# Design review of a minibinder against RsmD

The target was 16S rRNA (guanine(966)-N(2))-methyltransferase RsmD.

Target sequence: MSAQHKNQVRIIGGEYKRRILKFPDSLALRPTPDRVRETLFNWLGQDCTGMVCLDLFSGSGALGFEAASRNAKKVVMVEAAKPVFAAIKSNKELLRAEHIEPYWGTAERYLATCNTQFDLVLLDPPFATDLLNQILPQIVPFLTPEARVYIEYANVPDLNGWEVLREGKAGTVKYALLCRASA

Starting binder sequence: HHDDDDEERRRRRLELMRRLLRMVMERIEATGKGKKKDKKLFDQYVKALEKLIEKAGSGGPDYYHQFLYLLYYFAFAFLGPDEDFIDRIYRLAQ

This is the structural model for those sequences.
């Protein structure tokens, strides 16, 4: 029972602490490392009570499930790859995590129908595309005034209109916590 | 012998990746949606997928799996929840 299995990730804290998320071995999903996830949730105060959260490129679900484990009020988990989405649904059922709402689709398709504002938005899109630059301005209408936006990236995106609250690096992966720039 | 088998496996994998990309692009073209959707995004997906094919020619299985993951995003972005076609991609990729 090792956290080193390629197709697994361990939840670090909260209600589902030490529970294992499983995801397809046939795709090169690279869950956010334990230390990066721990850092992010320390930056957020280790607790997500009352937060409405959006995980727009869920992948393994490491980030969204962690927010749910830390008592988020609601976590929408968007994933376009069908076998990965199926794994998110399966993990939700295994944990009986009723506050997780899986959505099969792209970030853009979800946002086109969205009527919810979010306190936390998690953005870890596939690095081989310019999706981060495209999605950052698109989420702005869906942010509460106090919202935080977490990004993972290889190349720094266009951050015009954003303030960097925290940043870090783990290997080749860079990450940051953002908020909207003050008026 | 091992070199020959690895080379044949790699060649077949590259052929599959090219076939899958072509299938998705042709499906998008047949629907007419590629011309009416974000052309910049379309070109970015194709360029990224072609780069992953190039890297897979010299690398290990991680580039193939990265290609498949990105291919699902590309297909969904331009075709939506076309379950029959997406399932066909999945079966061929197995």
């Amino acid at each position: 029972m090792s956290a080193q299995h390629k197709n697994q990730v361990r939840i670090i804290g909260g209600e589902y602490k030490r529970r294992i998320l499983k995801f397809p071995d046939s795709l090169a999903l690279r869950p956010t490392p334990d230390r990066v996830r721990e850092t992010l949730f320390n930056w957020l105060g280790q607790d997500c009570t009352g937060m409405v959260c959006l995980d727009l490129f869920s992948g393994s679900g490491a980030l969204g499930f962690e927010a749910a484990s830390r008592n988020a009020k609601k976590v929408v988990m968007v994933e376009a790859a069908k076998p990965v989405f199926a794994a998110i649904k399966s993990n939700k059922e295994l944990l009986r995590a009723e506050h997780i709402e899986p959505y099969w689709g792209t970030a853009e398709r979800y946002l086109a129908t969205c009527n919810t504002q979010f306190d936390l938005v998690l953005l870890d899109p596939p690095f081989a595309t310019d999706l981060l630059n495209q999605i950052l301005p698109q989420i702005v209408p869906f942010l509460t005034p106090e919202a935080r936006v977490y990004i993972e990236y290889a190349n720094v995106p266009d951050l015009n209109g954003w303030e960097v609250l925290r940043e870090g690096k783990a290997g080749t992966v860079k990450y940051a916590l953002l908020c909207r720039a003050s008026a | 012998h091992h070199d020959d088998d690895d080379e044949e496996r790699r060649r077949r994998r590259l052929e599959l990746m090219r076939r899958l990309l072509r299938m998705v692009m042709e499906r998008i073209e047949a629907t007419g949606k590629g011309k009416k959707k974000d052309k910049k995004l379309f070109d970015q997906y194709v360029k990224a997928l072609e780069k992953l094919i190039e890297k897979a020619g010299s690398g290990g299985p991680d580039y193939y799996h990265q290609f498949l993951y990105l291919l699902y995003y590309f297909a969904f972005a331009f075709l939506g929840p076309d379950e029959d076609f997406i399932d066909r991609i999945y079966r061929l990729a197995q």

Every structure and effect reported here came from computational prediction, not measurement.

## Tyr45His, Leu68Val and Leu70Tyr

This candidate was predicted to bind the target about as well as the starting design, which remained the running best. On binder helix 3, His45 lost the tyrosine's contact with target Thr129. On helix 4, Val68 still lay against target Leu27, while position 70 traded target Pro126 for Phe127. Binder Tyr73 also moved its hydrogen bond from target Glu79 to the backbone of Ala107, so gains and losses may have balanced.

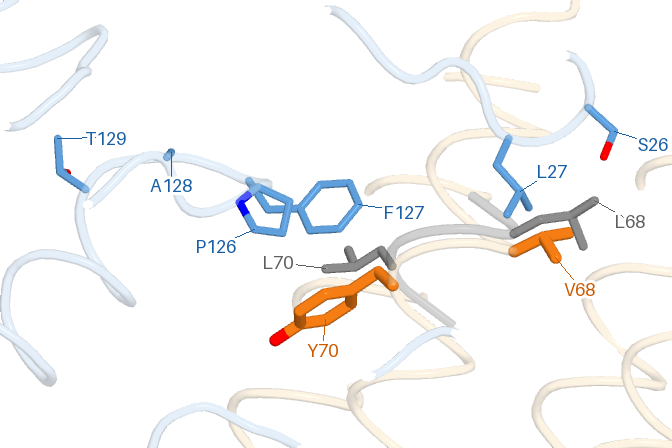
Leu70Tyr and Leu68Val near target Leu27, Pro126 and Phe127, with old side chains gray, new ones orange and target residues blue. Each close-up shows one of several predicted models, with close polar atoms joined by dashes; the text follows the consensus of the predictions, so the two can differ.

## Arg19Glu, Arg27Lys and Ile86Tyr

For this candidate, predicted affinity improved, and it became the running best. Binder positions 19 and 27, on helix 1, had no lasting target contact before or after. On helix 5, Tyr86 rested against target Lys82 and Trp104, as isoleucine had, and binder Glu83 gained packing against that lysine. An aromatic ring plausibly suited the tryptophan and the lysine's aliphatic stem, but the three substitutions were not separated.

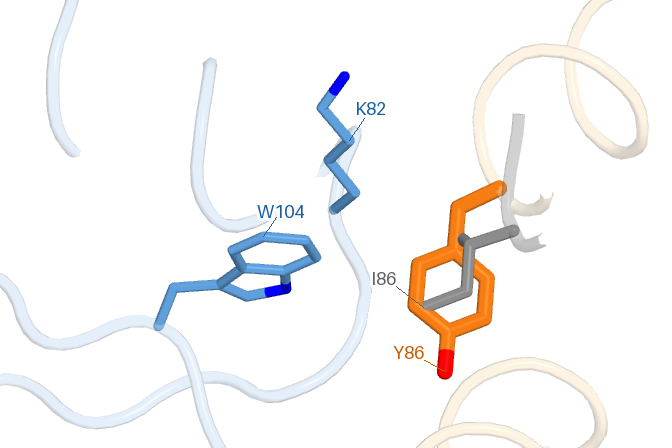
Ile86Tyr beside target Lys82 and Trp104.

## Pro81Asp, Glu83Thr and Tyr86Trp

Where these substitutions were made, computed affinity fell steeply, and they were dropped. Asp81, in a binder loop, kept the proline's contact with target Trp104, but Thr83 and Trp86 both lost hold of target Lys82 and Trp104. Uncovering that patch probably outweighed a new hydrogen bond from binder His65 to the backbone of target Ser26.

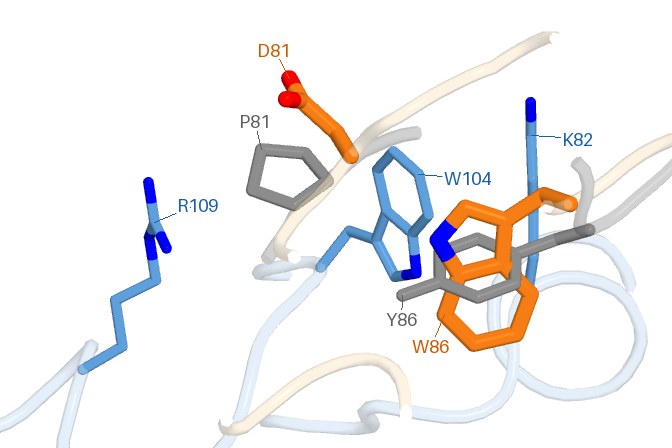
Pro81Asp and Tyr86Trp with target Lys82, Trp104 and Arg109.

## Leu68His, Tyr69Phe and Asp82Asn

This variant was predicted to bind worse than the running best and was set aside. Binder Tyr69, on helix 4, had hydrogen-bonded to target Glu79 while nestling among Leu29, Ala81, Val84 and Pro126. Lacking the hydroxyl, Phe69 lay against target Phe57, Pro126 and Leu131, and the binder shifted on the target. Binder His68 still met target Leu27, and loop position 82 still only grazed target Trp104. The missing hydroxyl was thus a plausible, though unisolated, cause.

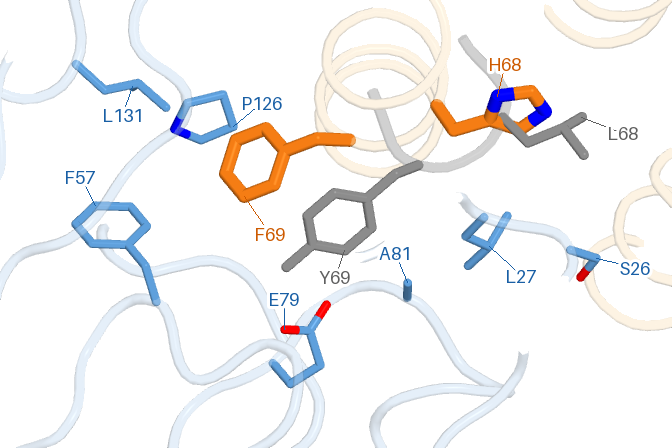
Tyr69Phe and Leu68His among target Leu27, Phe57, Glu79, Pro126 and Leu131.

## Glu8Arg

For the Glu8Arg variant, modelled affinity held steady, and the substitution was not kept. Neither side chain at this helix 1 position engaged the target consistently, which probably explained why reversing the charge mattered so little.

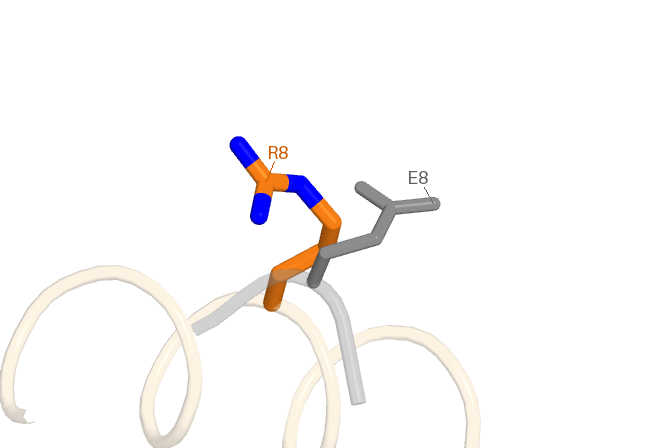
Glu8Arg, with no target residue near enough to draw.

## Tyr69Asp, Tyr72Phe and Tyr86Phe

With these substitutions, expected affinity dropped sharply, and the running best stood. Binder Asp69 gave up the tyrosine's packing and hydrogen bond and put a negative charge near target Glu79, a likely repulsion. Binder Phe72 retained contact with target Ala81 and Pro83, as did Phe86 with target Lys82 and Trp104. Position 69 changed most visibly, but this candidate could not apportion the loss.

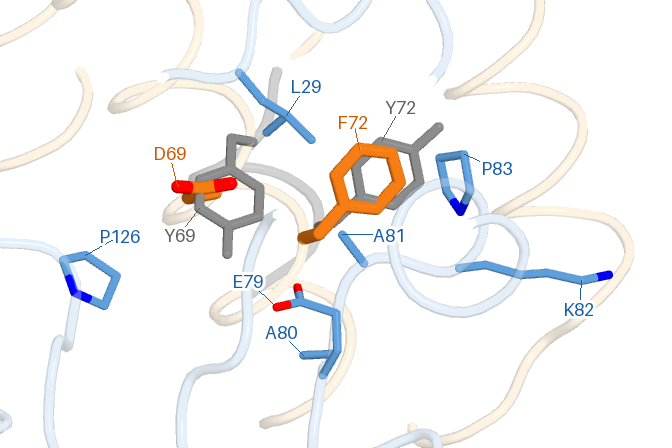
Tyr69Asp and Tyr72Phe near target Glu79, Ala81 and Pro83.

## Leu41Val, Asp62Glu and Asp87Glu

This candidate bound worse in the prediction and was discarded. Binder Asp87, on helix 5, had formed a salt bridge with target Lys82, whereas the longer Glu87 found no stable partner, suggesting that geometry mattered as well as charge. Val41 lost a marginal contact with target Gln134, and binder Gln44 lost its hydrogen bond to the same residue. Loop position 62 still only brushed target Ala28. Any of the losses could have contributed.

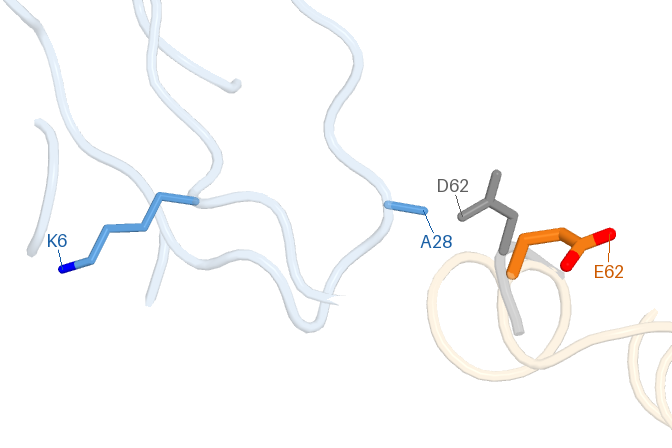
Asp62Glu near target Lys6 and Ala28.

## Lys39Gln

For Lys39Gln, predicted affinity was essentially unchanged, and lysine stayed. The substitution removed a positive charge from binder helix 3, at a site where neither residue made persistent target contact.

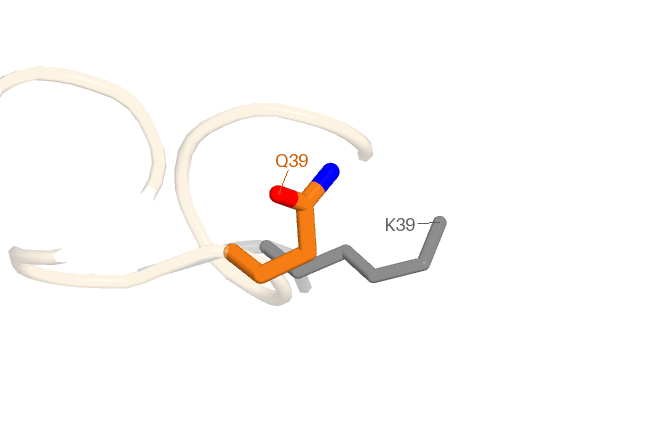
Lys39Gln, with no target residue close enough to show.

## Tyr45Phe

Where Tyr45Phe was made, computed affinity was preserved, and the running best did not change. Without its hydroxyl, the helix 3 ring only skimmed target Thr129. Binder Tyr73 left target Glu79, packing against Thr106 and hydrogen-bonding to Glu108 and the Ala107 backbone. As in the first candidate, it seemed able to change partners at little cost.

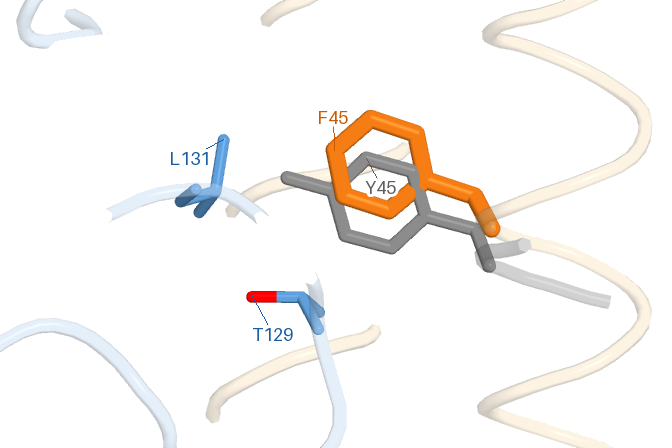
Tyr45Phe beside target Thr129 and Leu131.

## Tyr86Phe

The Tyr86Phe variant was predicted to bind far worse, so tyrosine was retained. Both rings lay against target Lys82 and Trp104, and the contacts did not explain why removing the hydroxyl cost so much. This substitution alone might also have accounted for the earlier loss in the candidate carrying Tyr69Asp.

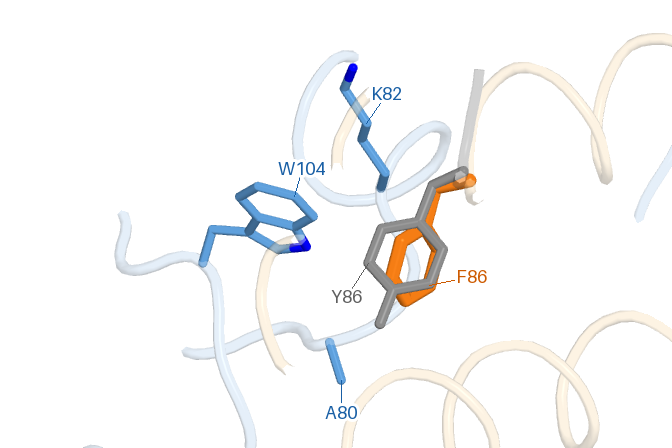
Tyr86Phe with target Ala80, Lys82 and Trp104.

## Tyr69Phe, Tyr73Met and Glu83Asn

For this candidate, modelled affinity declined greatly, and nothing was carried forward. The binder could not be placed reliably, so its new contacts were unknown. In the running best, Tyr69 and Tyr73 both donated hydrogen bonds to target Glu79, and Glu83 leaned on target Lys82 and Trp104. Losing both hydroxyls and a ring may have unseated helix 4, though Glu83Asn could have contributed.

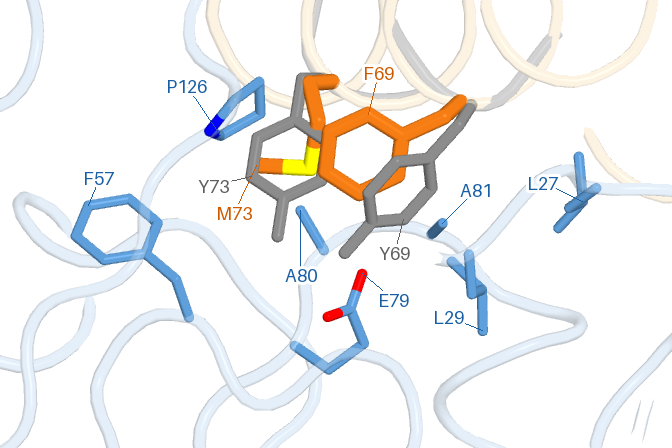
Tyr69Phe and Tyr73Met overlaid on the earlier design's pose, near target Phe57, Glu79 and Pro126.

## Asp62Tyr

With Asp62Tyr in place, expected affinity stayed level, and the substitution was not adopted. The binder's loop aspartate had only grazed target Ala28, while tyrosine packed against both Ala28 and Arg30. Extra contact here brought no evident benefit.

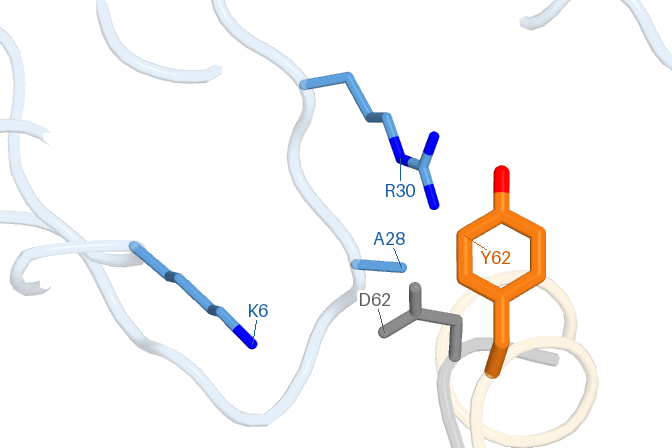
Asp62Tyr near target Lys6, Ala28 and Arg30.

## Asp62Glu, Phe76Gly and Glu83Ala

This variant was computed to bind much more weakly and was rejected. Binder Phe76, on helix 4, had covered target Ala80, Trp104, Gly105, Thr106 and Arg109; glycine offered only a backbone hydrogen bond to Arg109. Ala83 scarcely reached target Lys82 and Trp104, and Glu62 remained peripheral. Stripping the packing around Trp104 was a likely cause, and glycine may also have loosened the helix.

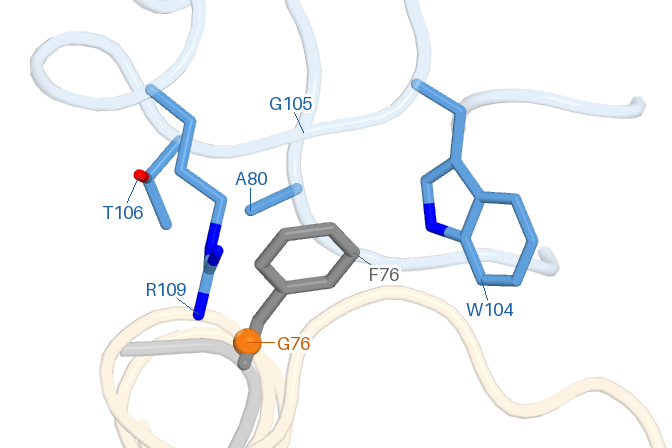
Phe76Gly facing target Ala80, Trp104, Gly105, Thr106 and Arg109.

## Phe76Met

For Phe76Met, predicted affinity held steady, and phenylalanine stayed. Methionine covered target Ala80, Trp104, Gly105 and Thr106, with a backbone hydrogen bond replacing the packing against Arg109. The site appeared to accept hydrophobic bulk without needing a ring.

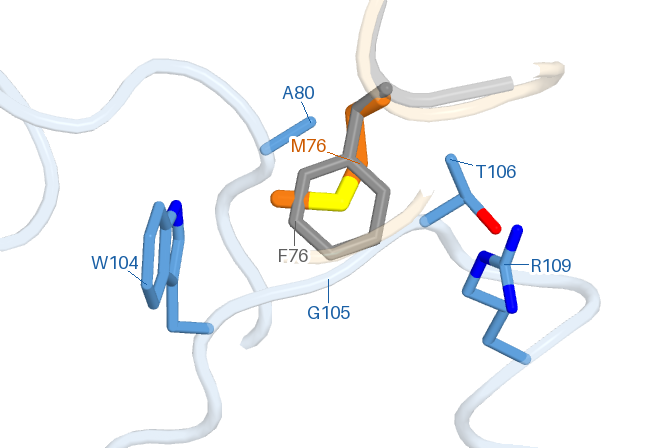
Phe76Met facing target Ala80, Trp104, Gly105, Thr106 and Arg109.

## Glu83Asp

Where Glu83Asp was made, modelled affinity was maintained, leaving the running best unchanged. The shorter helix 5 acid still met target Trp104 and exchanged packing against Lys82 for a salt bridge. Binder Asp62 also paired with target Arg30. Solvent-exposed charge pairs often yield little net energy, which may have applied here.

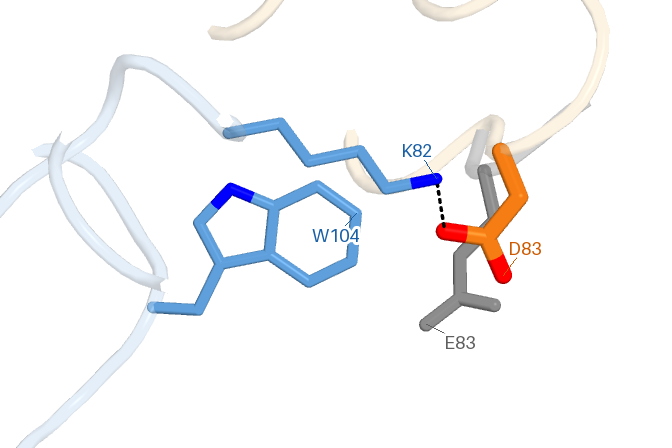
Glu83Asp beside target Lys82 and Trp104.

## His65Gly

The His65Gly variant was predicted to bind better and became the running best. On binder helix 4, histidine had pressed against the target loop at Ser26, Leu27 and Ala28, which glycine hardly reached. Binder Tyr73 also lost its packing and hydrogen bond with target Glu79. These losses did not explain the gain, though the histidine may have crowded the loop.

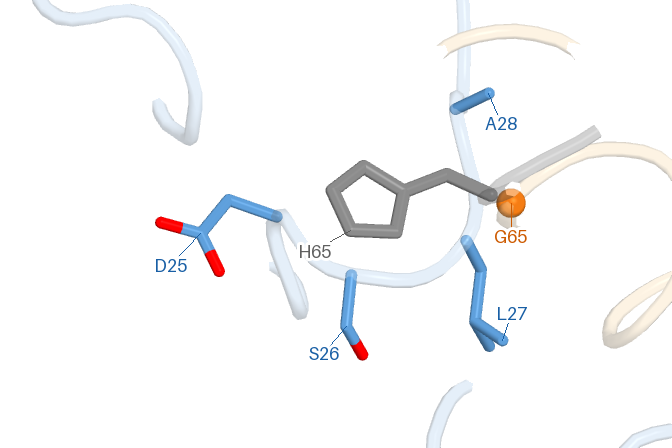
His65Gly next to target Asp25, Ser26, Leu27 and Ala28.

## Met25Phe, Glu54Lys and Ala56Val

For this candidate, computed affinity improved, and all three substitutions were kept. Binder position 25 on helix 1 and positions 54 and 56 on helix 3 had no sustained target contact before or after, yet Tyr73 regained its packing and hydrogen bond with target Glu79. An indirect effect through the binder's fold was possible, but no single substitution could be credited.

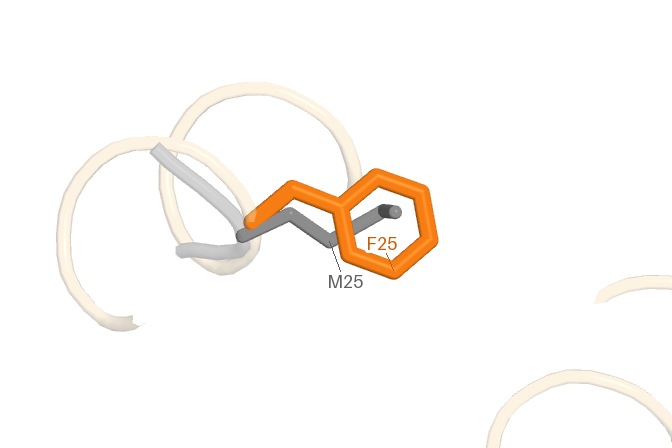
Met25Phe, with no target residue within drawing range.

## The final design and what the target wanted

The overall best carried Arg19Glu, Met25Phe, Arg27Lys, Glu54Lys, Ala56Val, His65Gly and Ile86Tyr. It was predicted to bind far better than the starting design, with a confidently modelled interface.

Final binder sequence: HHDDDDEERRRRRLELMRELLRMVFEKIEATGKGKKKDKKLFDQYVKALEKLIKKVGSGGPDYYGQFLYLLYYFAFAFLGPDEDFYDRIYRLAQ

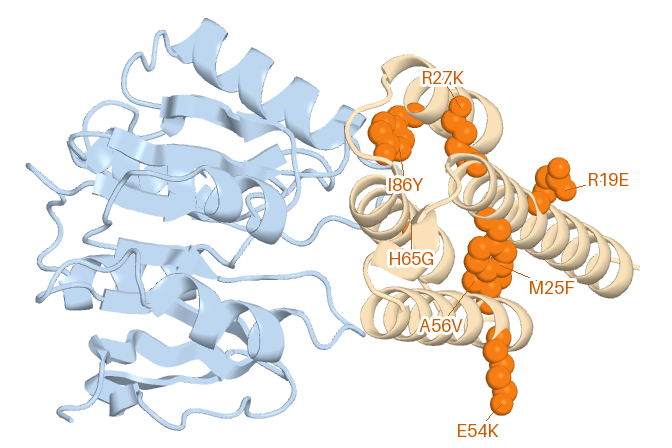
The final complex, with the target pale blue, the binder pale orange and side chains that differ from the start as orange spheres.

The predictions favored an interface carried by binder helices 4 and 5. On helix 4, Tyr69 and Tyr73 combined ring packing with hydrogen bonds to target Glu79. Every candidate replacing Tyr69 fared worse, although always with other substitutions, whereas Tyr73's bond to Glu79 appeared dispensable. Position 76 suited a large hydrophobic residue, phenylalanine or methionine, and position 65 did better with glycine than histidine. Binder Leu68 against target Leu27, and binder Tyr72 and Tyr90 against target Pro83, supplied further packing.

On helix 5, the clearest preference was for Tyr86 against target Lys82 and Trp104, supported by either acid at 83 and, less certainly, aspartate at 87. Single substitutions at binder positions 8, 39, 45 and 62 offered no predicted gain. The predictions argued directly against phenylalanine at 86 and, from combined substitutions only, against tryptophan there, a negative charge at 69 beside target Glu79, and trimming away the side chains at 76 and 83 that covered target Trp104.